Design review of an antibody Fv against an archaeal Amphi-Trp domain-containing protein

The surface this Fv covers on its target, an Amphi-Trp domain-containing protein from Archaea, is mostly helical. It combines a hydrophobic face of tryptophans and aliphatic side chains with an acidic stretch where a helix runs into a loop. All structures and outcomes here come from a structural model, so they are plausible predictions that no measurement has verified.

Target sequence: METFDGDEAERRAVARHARDLADSGRYAADADVELTPEHVVVQLADAPEGSPADRWNWWLGALEVAHGGYAEFRLRNREE

Starting Fv: VH: QVQLQESGPGLVKPSETLSLTCTVSGFSVSLARLHWVRQAPGKGLEWLGVIFLGGIIIYNTPFTSRLTISVDTSKNQFSLKLSSVTAADTAVYYCARSLRGGFVHWGQGTLVTVSS VL: EIVLTQSPDFQSVTPKEKVTITCRASQSISSYLHWYQQKPDQSPKLLIKHASTLESGIPSRFSGSGSGTDFTLTINSLEAEDAATYYCQQQIDFPATFGQGTKLEIK

Here is the predicted structure of the unmutated complex.
Amino acid sequence: METFDGDEAERRAVARHARDLADSGRYAADADVELTPEHVVVQLADAPEGSPADRWNWWLGALEVAHGGYAEFRLRNREE
Amino acid sequence: QVQLQESGPGLVKPSETLSLTCTVSGFSVSLARLHWVRQAPGKGLEWLGVIFLGGIIIYNTPFTSRLTISVDTSKNQFSLKLSSVTAADTAVYYCARSLRGGFVHWGQGTLVTVSS
Amino acid sequence: EIVLTQSPDFQSVTPKEKVTITCRASQSISSYLHWYQQKPDQSPKLLIKHASTLESGIPSRFSGSGSGTDFTLTINSLEAEDAATYYCQQQIDFPATFGQGTKLEIK
Repeated sequence: METFDGDEAERRAVARHARDLADSGRYAADADVELTPEHVVVQLADAPEGSPADRWNWWLGALEVAHGGYAEFRLRNREE
Repeated sequence: QVQLQESGPGLVKPSETLSLTCTVSGFSVSLARLHWVRQAPGKGLEWLGVIFLGGIIIYNTPFTSRLTISVDTSKNQFSLKLSSVTAADTAVYYCARSLRGGFVHWGQGTLVTVSS
Repeated sequence: EIVLTQSPDFQSVTPKEKVTITCRASQSISSYLHWYQQKPDQSPKLLIKHASTLESGIPSRFSGSGSGTDFTLTINSLEAEDAATYYCQQQIDFPATFGQGTKLEIK
């Protein structure tokens, strides 16, 4: 879980949520691949520019549109 | 060098299924975000859907019941099937690759005419 | 769905003049707006990404500006080869959407 702009705590929070998503089995069931750290980095690199949390929530938004059931893995935005 | 090329029948009868394939070279379909976009004659561009890495697919809302996007990694291809077509589906169909939300690479486009 | 509205729909222009095309988004898209050029019987070509960044290989007479909801594509000193239809596009939200297009013709 590397090098997007944002603080270290935010990167770690994304990593924890990604692990939780991977452990849930939902992504593997909906996609043809297992959710690895490398896979997450590739997905977030192509997101609109933003903090690690912003990129993560954008990608979960795409997954929510496609399949539903991903909202519980979002990081909480401090300013909604 | 990156290339995308659409192929498939240019004429499809109403109520049948339009089927197109995009053949990709210069990158792996498994490493890219790939889209279908169409353009009716004399009209603007209409986004149909995208496939993400890992096979996650998003369809534009009007097409969710008729459109299927799929990928064949062994042939480095991705495909579109649009069922129950009408004359309104006559268009040039493009496949495209996005990077950071912009469509940086486009196929040449293929005209599909829906006609009796 | 984010609607992009371009202005004008059509413009007849004289070579060497400055041309301005606008795109308005129905809600803020920050700076995540892209511009494309499409010549007859050709695929669209990316000109400007992220409102103001010129794509590699595109002449410097093209520029873009704006953020939020109001965006502008500018062509300084128009060339005959710039006769085309121009589209704005966003994908900060799904579905991806395009403006309706602006056709430029040379007088």

Binder residues carry H: for the heavy chain or L: for the light chain, and residues without a prefix belong to the target. Numbering is sequential along each chain and follows no antibody scheme.

The first design makes the swap H:R100→K in CDR-H3. The arginine rests against D46, hydrogen bonds to it through its own backbone, and forms a salt bridge with E49, close to the like charge of R55. With H:R100→K in place, predicted binding is about the same as for the starting Fv. Lysine keeps the bond to D46 and trades the salt bridge for a hydrogen bond to the A45 backbone, which may balance out. Arginine stays.

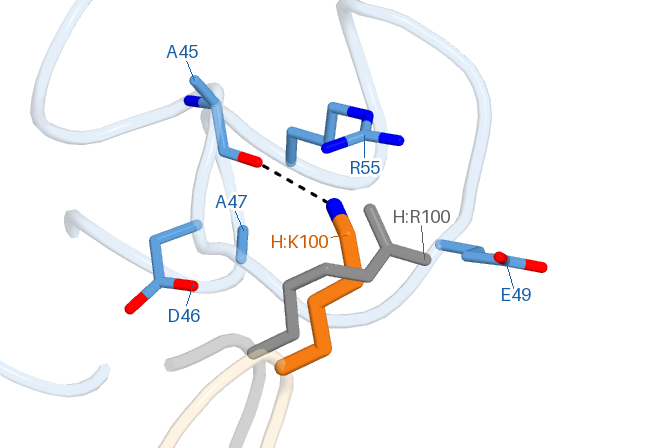
H:R100→K near A45, D46, E49 and R55, with the old side chain gray, the new one orange and target residues blue. The close-ups each come from a single predicted structure, whose polar contacts are dashed; the discussion ignores those that don't recur across predictions.

The next design combines H:G54→L + L:Q91→K + L:F94→W. The glycine grazes Y27, A31, V33 and H39, the glutamine brushes W58, and the phenylalanine lies against W58 and A62. The prediction is weakened binding relative to the start. The model gives no reliable placement for this Fv, so contacts cannot say which swap is responsible, and none is kept.

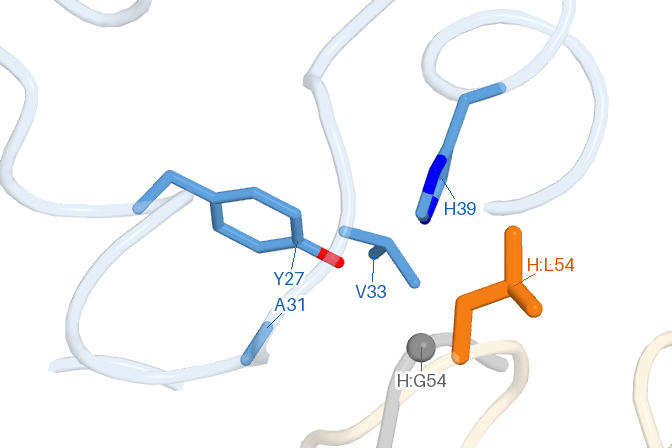
H:G54→L beside Y27, A31, V33 and H39.

H:G54→D changes that lightly touching CDR-H2 glycine alone. This variant is predicted to bind far more tightly than the start and becomes the best design so far. Aspartate hydrogen bonds to Y27, sits against Y27 and A31, and makes a backbone-to-backbone hydrogen bond with D32, while H:L53 loses its hold on Q43. A short polar side chain probably turns loose proximity into a specific anchor.

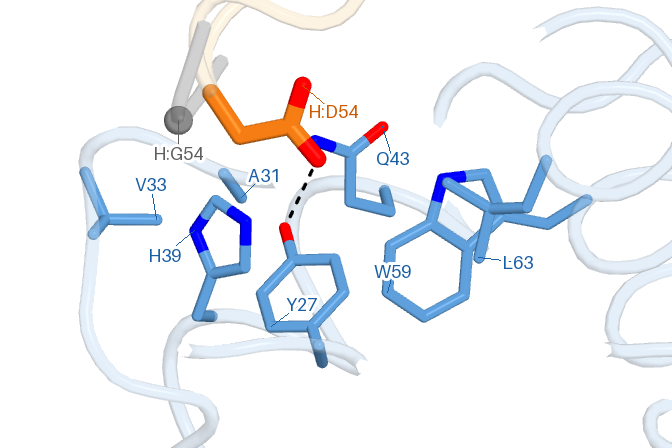
H:G54→D among Y27, A31, H39 and Q43.

On that background comes H:R100→I. Here the arginine hydrogen bonds to the A45 backbone as well as engaging D46. Computed binding is much weaker, and no dependable bound structure emerges. Since lysine is tolerated, a plausible reading is that a hydrophobic side chain branching close to the backbone fits this polar site poorly. The swap is dropped.

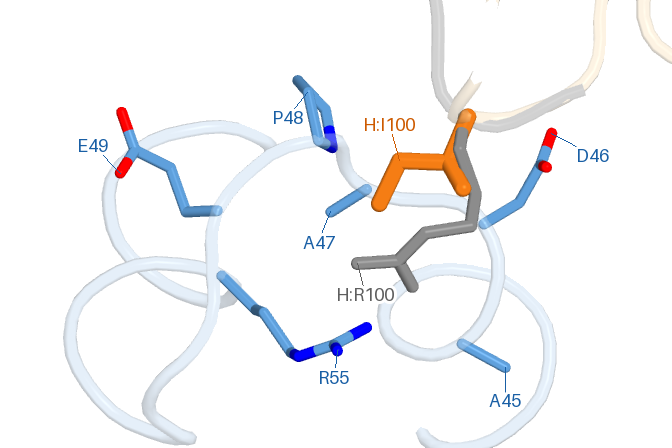
H:R100→I laid onto the earlier design's pose, near A45, D46, E49 and R55.

H:I56→V shortens a CDR-H2 side chain that nestles among D30, A31, L63 and H67. With valine in place, predicted binding is weaker than for the best design so far. Valine reaches only L63, and nearby H:D54 and H:I58 lose their packing against A31 and A66, respectively. Isoleucine's extra carbon seems to help span the helices, and it is retained.

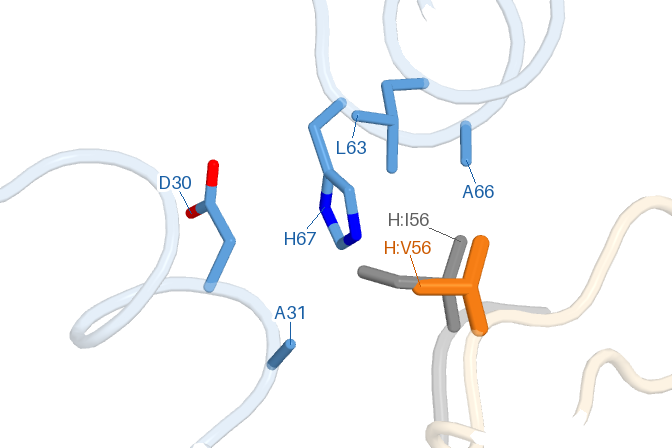
H:I56→V with D30, A31, L63 and H67.

H:D54→V + H:R100→I + L:Y32→F replaces the aspartate bonded to Y27, the arginine at A45 and D46, and a CDR-L1 tyrosine lying over P48 and E49. The model calls binding greatly weakened and cannot settle on a complex. H:R100→I is already very costly alone, so this rejected design says little about the other swaps.

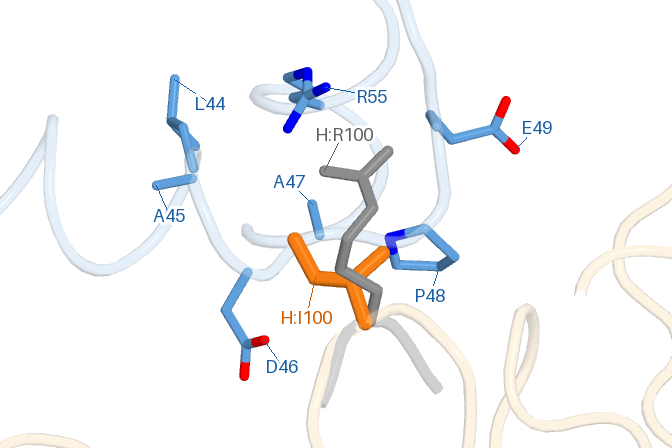
H:R100→I overlaid on the earlier design's pose, beside L44 through E49 and R55.

Another design carries H:I58→F + H:L99→I + H:G101→S. The isoleucine covers A62, V65 and A66, while the leucine and glycine of CDR-H3 only skim D46. This variant is expected to bind much less tightly than the best design so far and is set aside. A phenyl ring might crowd the helix face, but with no trustworthy structure and no swap isolated, the cause stays open.

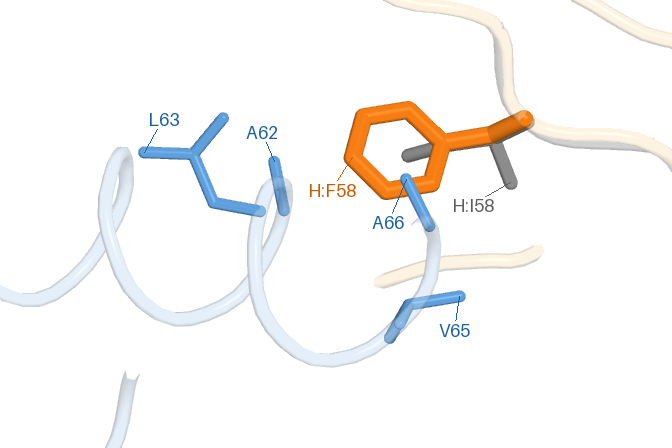
H:I58→F placed on the earlier design's pose, with A62, L63, V65 and A66.

H:F52→W enlarges a CDR-H2 ring that sits against W58, W59 and A62. The computed result is far weaker binding, with no well-defined docking arrangement. The larger indole may not fit the space beside the target's tryptophans, although no contacts are available to confirm this. Phenylalanine remains.

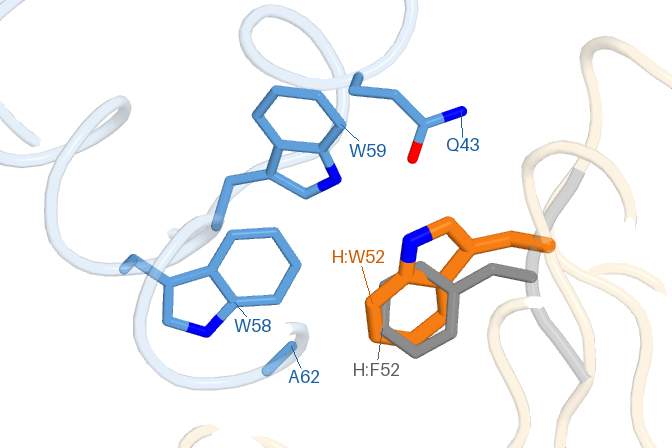
H:F52→W next to Q43, W58, W59 and A62.

H:L99→F puts a ring in place of the leucine that skims D46. With this swap, modelled binding is stronger, and the design, which also carries H:D54, becomes the best so far. Phenylalanine now packs against D46, and neighboring H:R100 gains contact with A47. The broader side chain likely fills space at the helix end and may help seat CDR-H3.

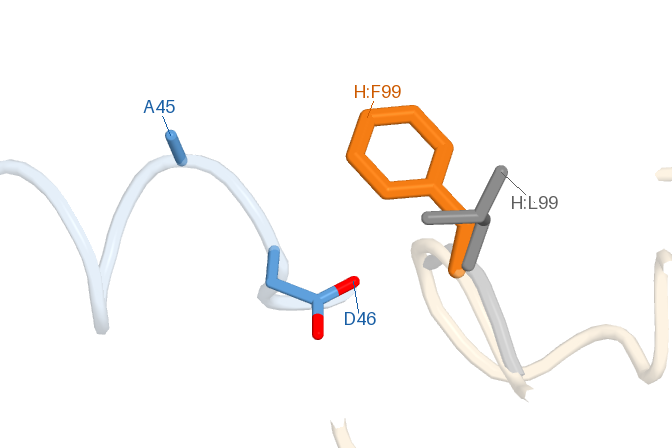
H:L99→F alongside A45 and D46.

In CDR-L3, L:I92→M changes a residue whose side chain touches P48 and whose backbone hydrogen bonds to W58. The prediction is essentially unchanged binding. Methionine keeps the backbone bond and gives up the packing, suggesting that this contact with P48 contributes little. The swap is not adopted.

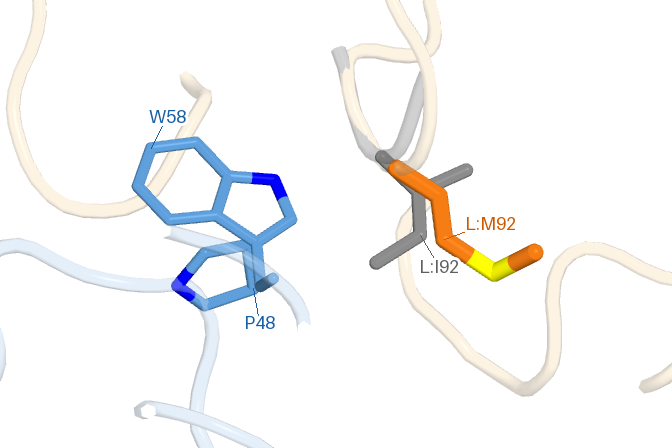
L:I92→M near P48 and W58.

The next combination is H:R33→N + H:D54→F + L:I92→T. The CDR-H1 arginine forms a salt bridge with D46, hydrogen bonds to Q43 and to the backbones of both, and leans on D46 and W58. The aspartate holds Y27, A31 and D32, and the isoleucine meets P48 and W58. This variant is predicted to bind far less tightly and is discarded. Asparagine only hydrogen bonds to D46, phenylalanine contacts H39 instead of the aspartate's partners, and threonine scarcely reaches W58. The losses probably add up.

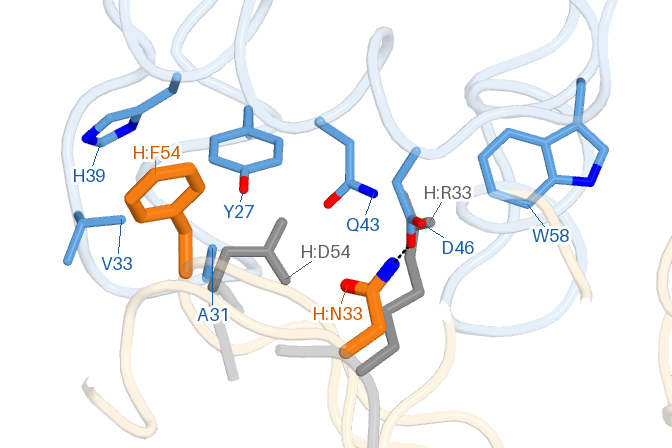
H:D54→F and H:R33→N with Y27, H39, Q43, D46 and W58.

H:R33→N alone isolates the change to the arginine spanning Q43, D46 and W58. Computed binding is weaker than for the best design so far. Asparagine hydrogen bonds to Q43 and D46 but lacks the salt bridge and the W58 contact. H:D54 also lets go of A31 and D32, and H:R100 of A47. Arginine's reach and charge appear to steady the wider interface, so it stays.

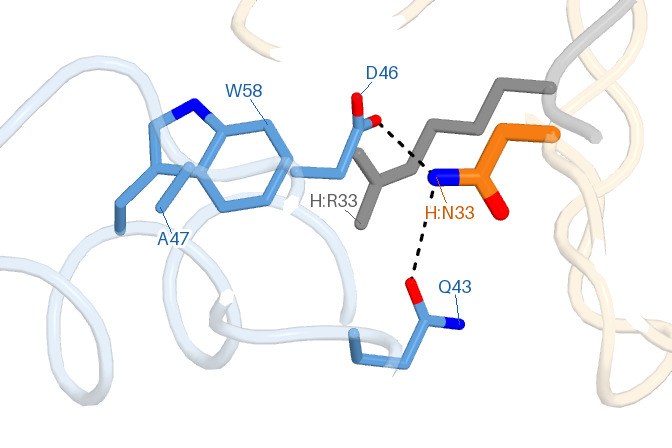
H:R33→N beside Q43, D46, A47 and W58.

H:R33→P exchanges the same arginine, with its links to Q43, D46 and W58, for proline. With proline in place, predicted binding is again weaker, and the swap is left behind. Proline hardly meets D46, H:F52 loses its packing against W58 and A62, and H:F99 comes away from D46. A short, uncharged residue with no hydrogen bond donor presumably cannot sustain this network.

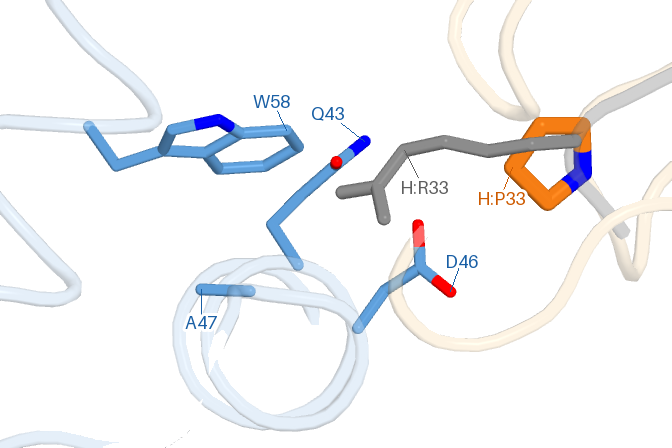
H:R33→P with Q43, D46, A47 and W58.

H:R33→N + H:L53→P + H:R100→S alters that arginine again, along with a leucine in faint contact with V42 and Q43 and the CDR-H3 arginine, which now engages A45, D46, A47 and E49. The model calls binding weakened, and none of the swaps carries forward. Asparagine bonds to Q43 and D46, proline meets H39, and serine makes backbone hydrogen bonds to A45 and D46 without the E49 salt bridge. Nearby packing shifts, with both gains and losses. H:R33→N alone could explain the decline, so serine is not shown to be harmful.

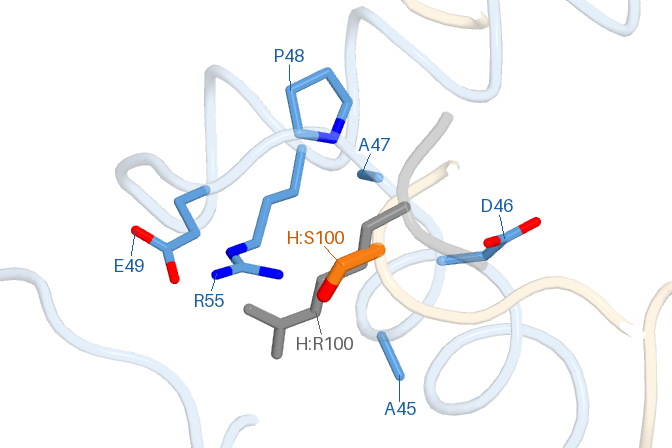
H:R100→S near A45, D46, A47 and E49.

L:F94→I replaces the CDR-L3 ring that lies against W58 and A62. This variant is expected to bind much less tightly than the best design so far, and its position on the target is uncertain. A flat aromatic face probably matches this patch better than a branched aliphatic group does. Phenylalanine is kept.

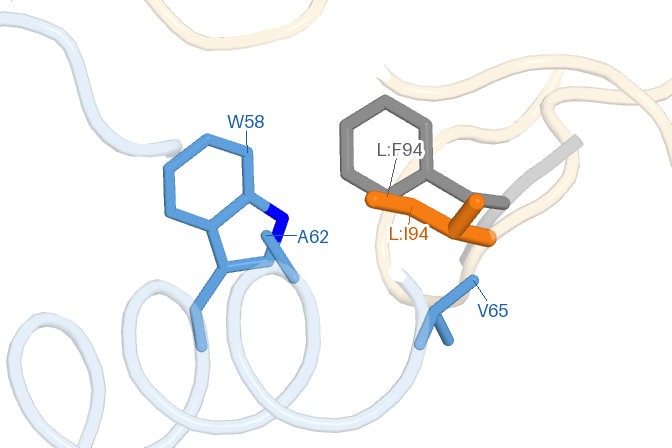
L:F94→I next to W58, A62 and V65.

H:D54→S substitutes a smaller, neutral side chain for the aspartate at Y27, A31 and D32. The computed result is much weaker binding. Serine loses those contacts and makes only a backbone hydrogen bond to Q43, while H:R33 loses its bonds to Q43 and L:Y32 its packing against E49. Polarity alone seems insufficient without the carboxylate's reach and geometry, and aspartate stays.

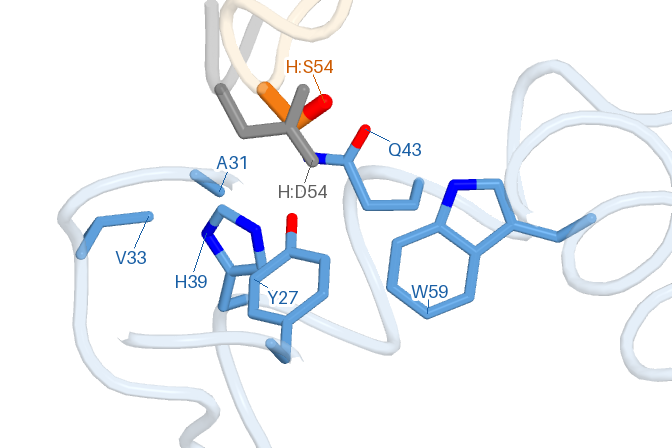
H:D54→S among Y27, A31, H39 and Q43.

L:I92→L moves the branch point of the residue touching P48 and bonded to W58. With leucine in place, predicted binding is about the same as for the best design so far. As with methionine, the backbone bond survives and the P48 packing goes, implying some freedom among hydrophobic side chains of this size. Isoleucine remains.

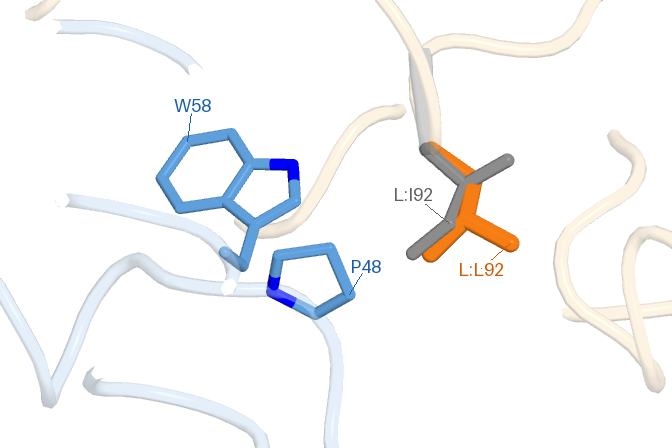
L:I92→L beside P48 and W58.

H:S98→T + H:G102→R + L:Y32→H changes a serine that grazes D46, a glycine with no consistent target contact, and the tyrosine that covers P48 and E49 and hydrogen bonds to the E49 backbone. The prediction is improved binding, and all three swaps are kept. The new arginine forms a salt bridge with E49, histidine preserves the tyrosine's contacts, and threonine stays peripheral, while L:I92 loses its backbone bond to W58. The added charge pairing is a plausible contributor, but no design separates the swaps, so the gain belongs to the set.

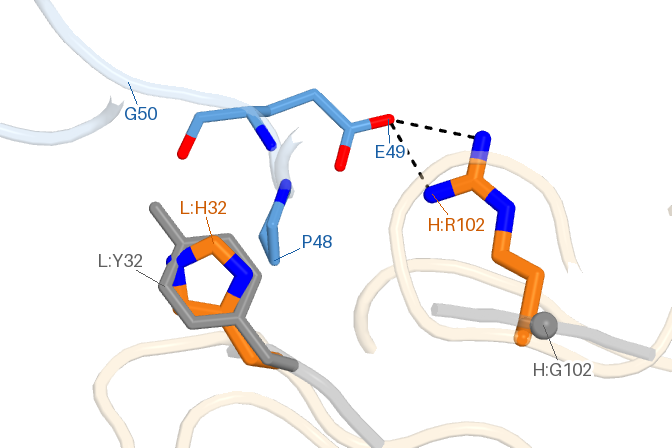
L:Y32→H and H:G102→R with P48, E49 and G50.

This design is the best overall. It carries H:G54→D + H:S98→T + H:L99→F + H:G102→R + L:Y32→H, has a confidently modelled interface, and is predicted to bind far more tightly than the start.

Final Fv: VH: QVQLQESGPGLVKPSETLSLTCTVSGFSVSLARLHWVRQAPGKGLEWLGVIFLDGIIIYNTPFTSRLTISVDTSKNQFSLKLSSVTAADTAVYYCARTFRGRFVHWGQGTLVTVSS VL: EIVLTQSPDFQSVTPKEKVTITCRASQSISSHLHWYQQKPDQSPKLLIKHASTLESGIPSRFSGSGSGTDFTLTINSLEAEDAATYYCQQQIDFPATFGQGTKLEIK

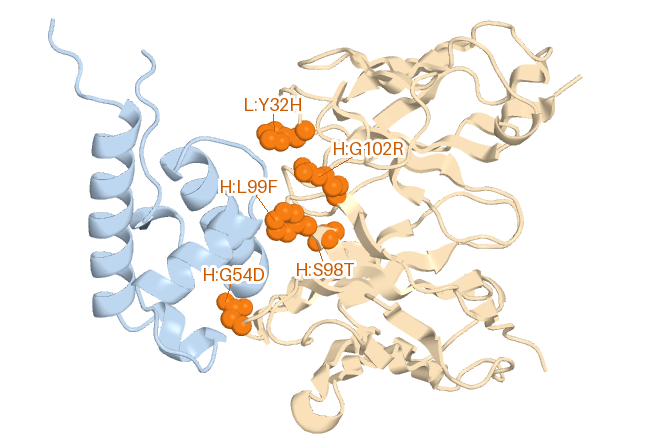
The whole final complex, with the target pale blue, the binder pale orange and side chains that differ from the start as orange spheres.

On the polar parts of this target, the predictions favor aspartate at H:54 to hydrogen bond with Y27, and arginine at H:33 to link Q43, D46 and W58. Along the acidic stretch they favor phenylalanine at H:99, arginine or lysine at H:100, and arginine at H:102 facing E49, the last supported only together with H:T98 and L:H32.

On the hydrophobic face, they favor closely matched shapes: phenylalanine at H:52 and L:94 against W58 and A62, and isoleucine at H:56, with H:I58 covering the adjoining helix surface. L:92 accepts isoleucine, leucine or methionine. The single swaps argue against glycine or serine at H:54, asparagine or proline at H:33, tryptophan at H:52, valine at H:56, and isoleucine at H:100 or L:94.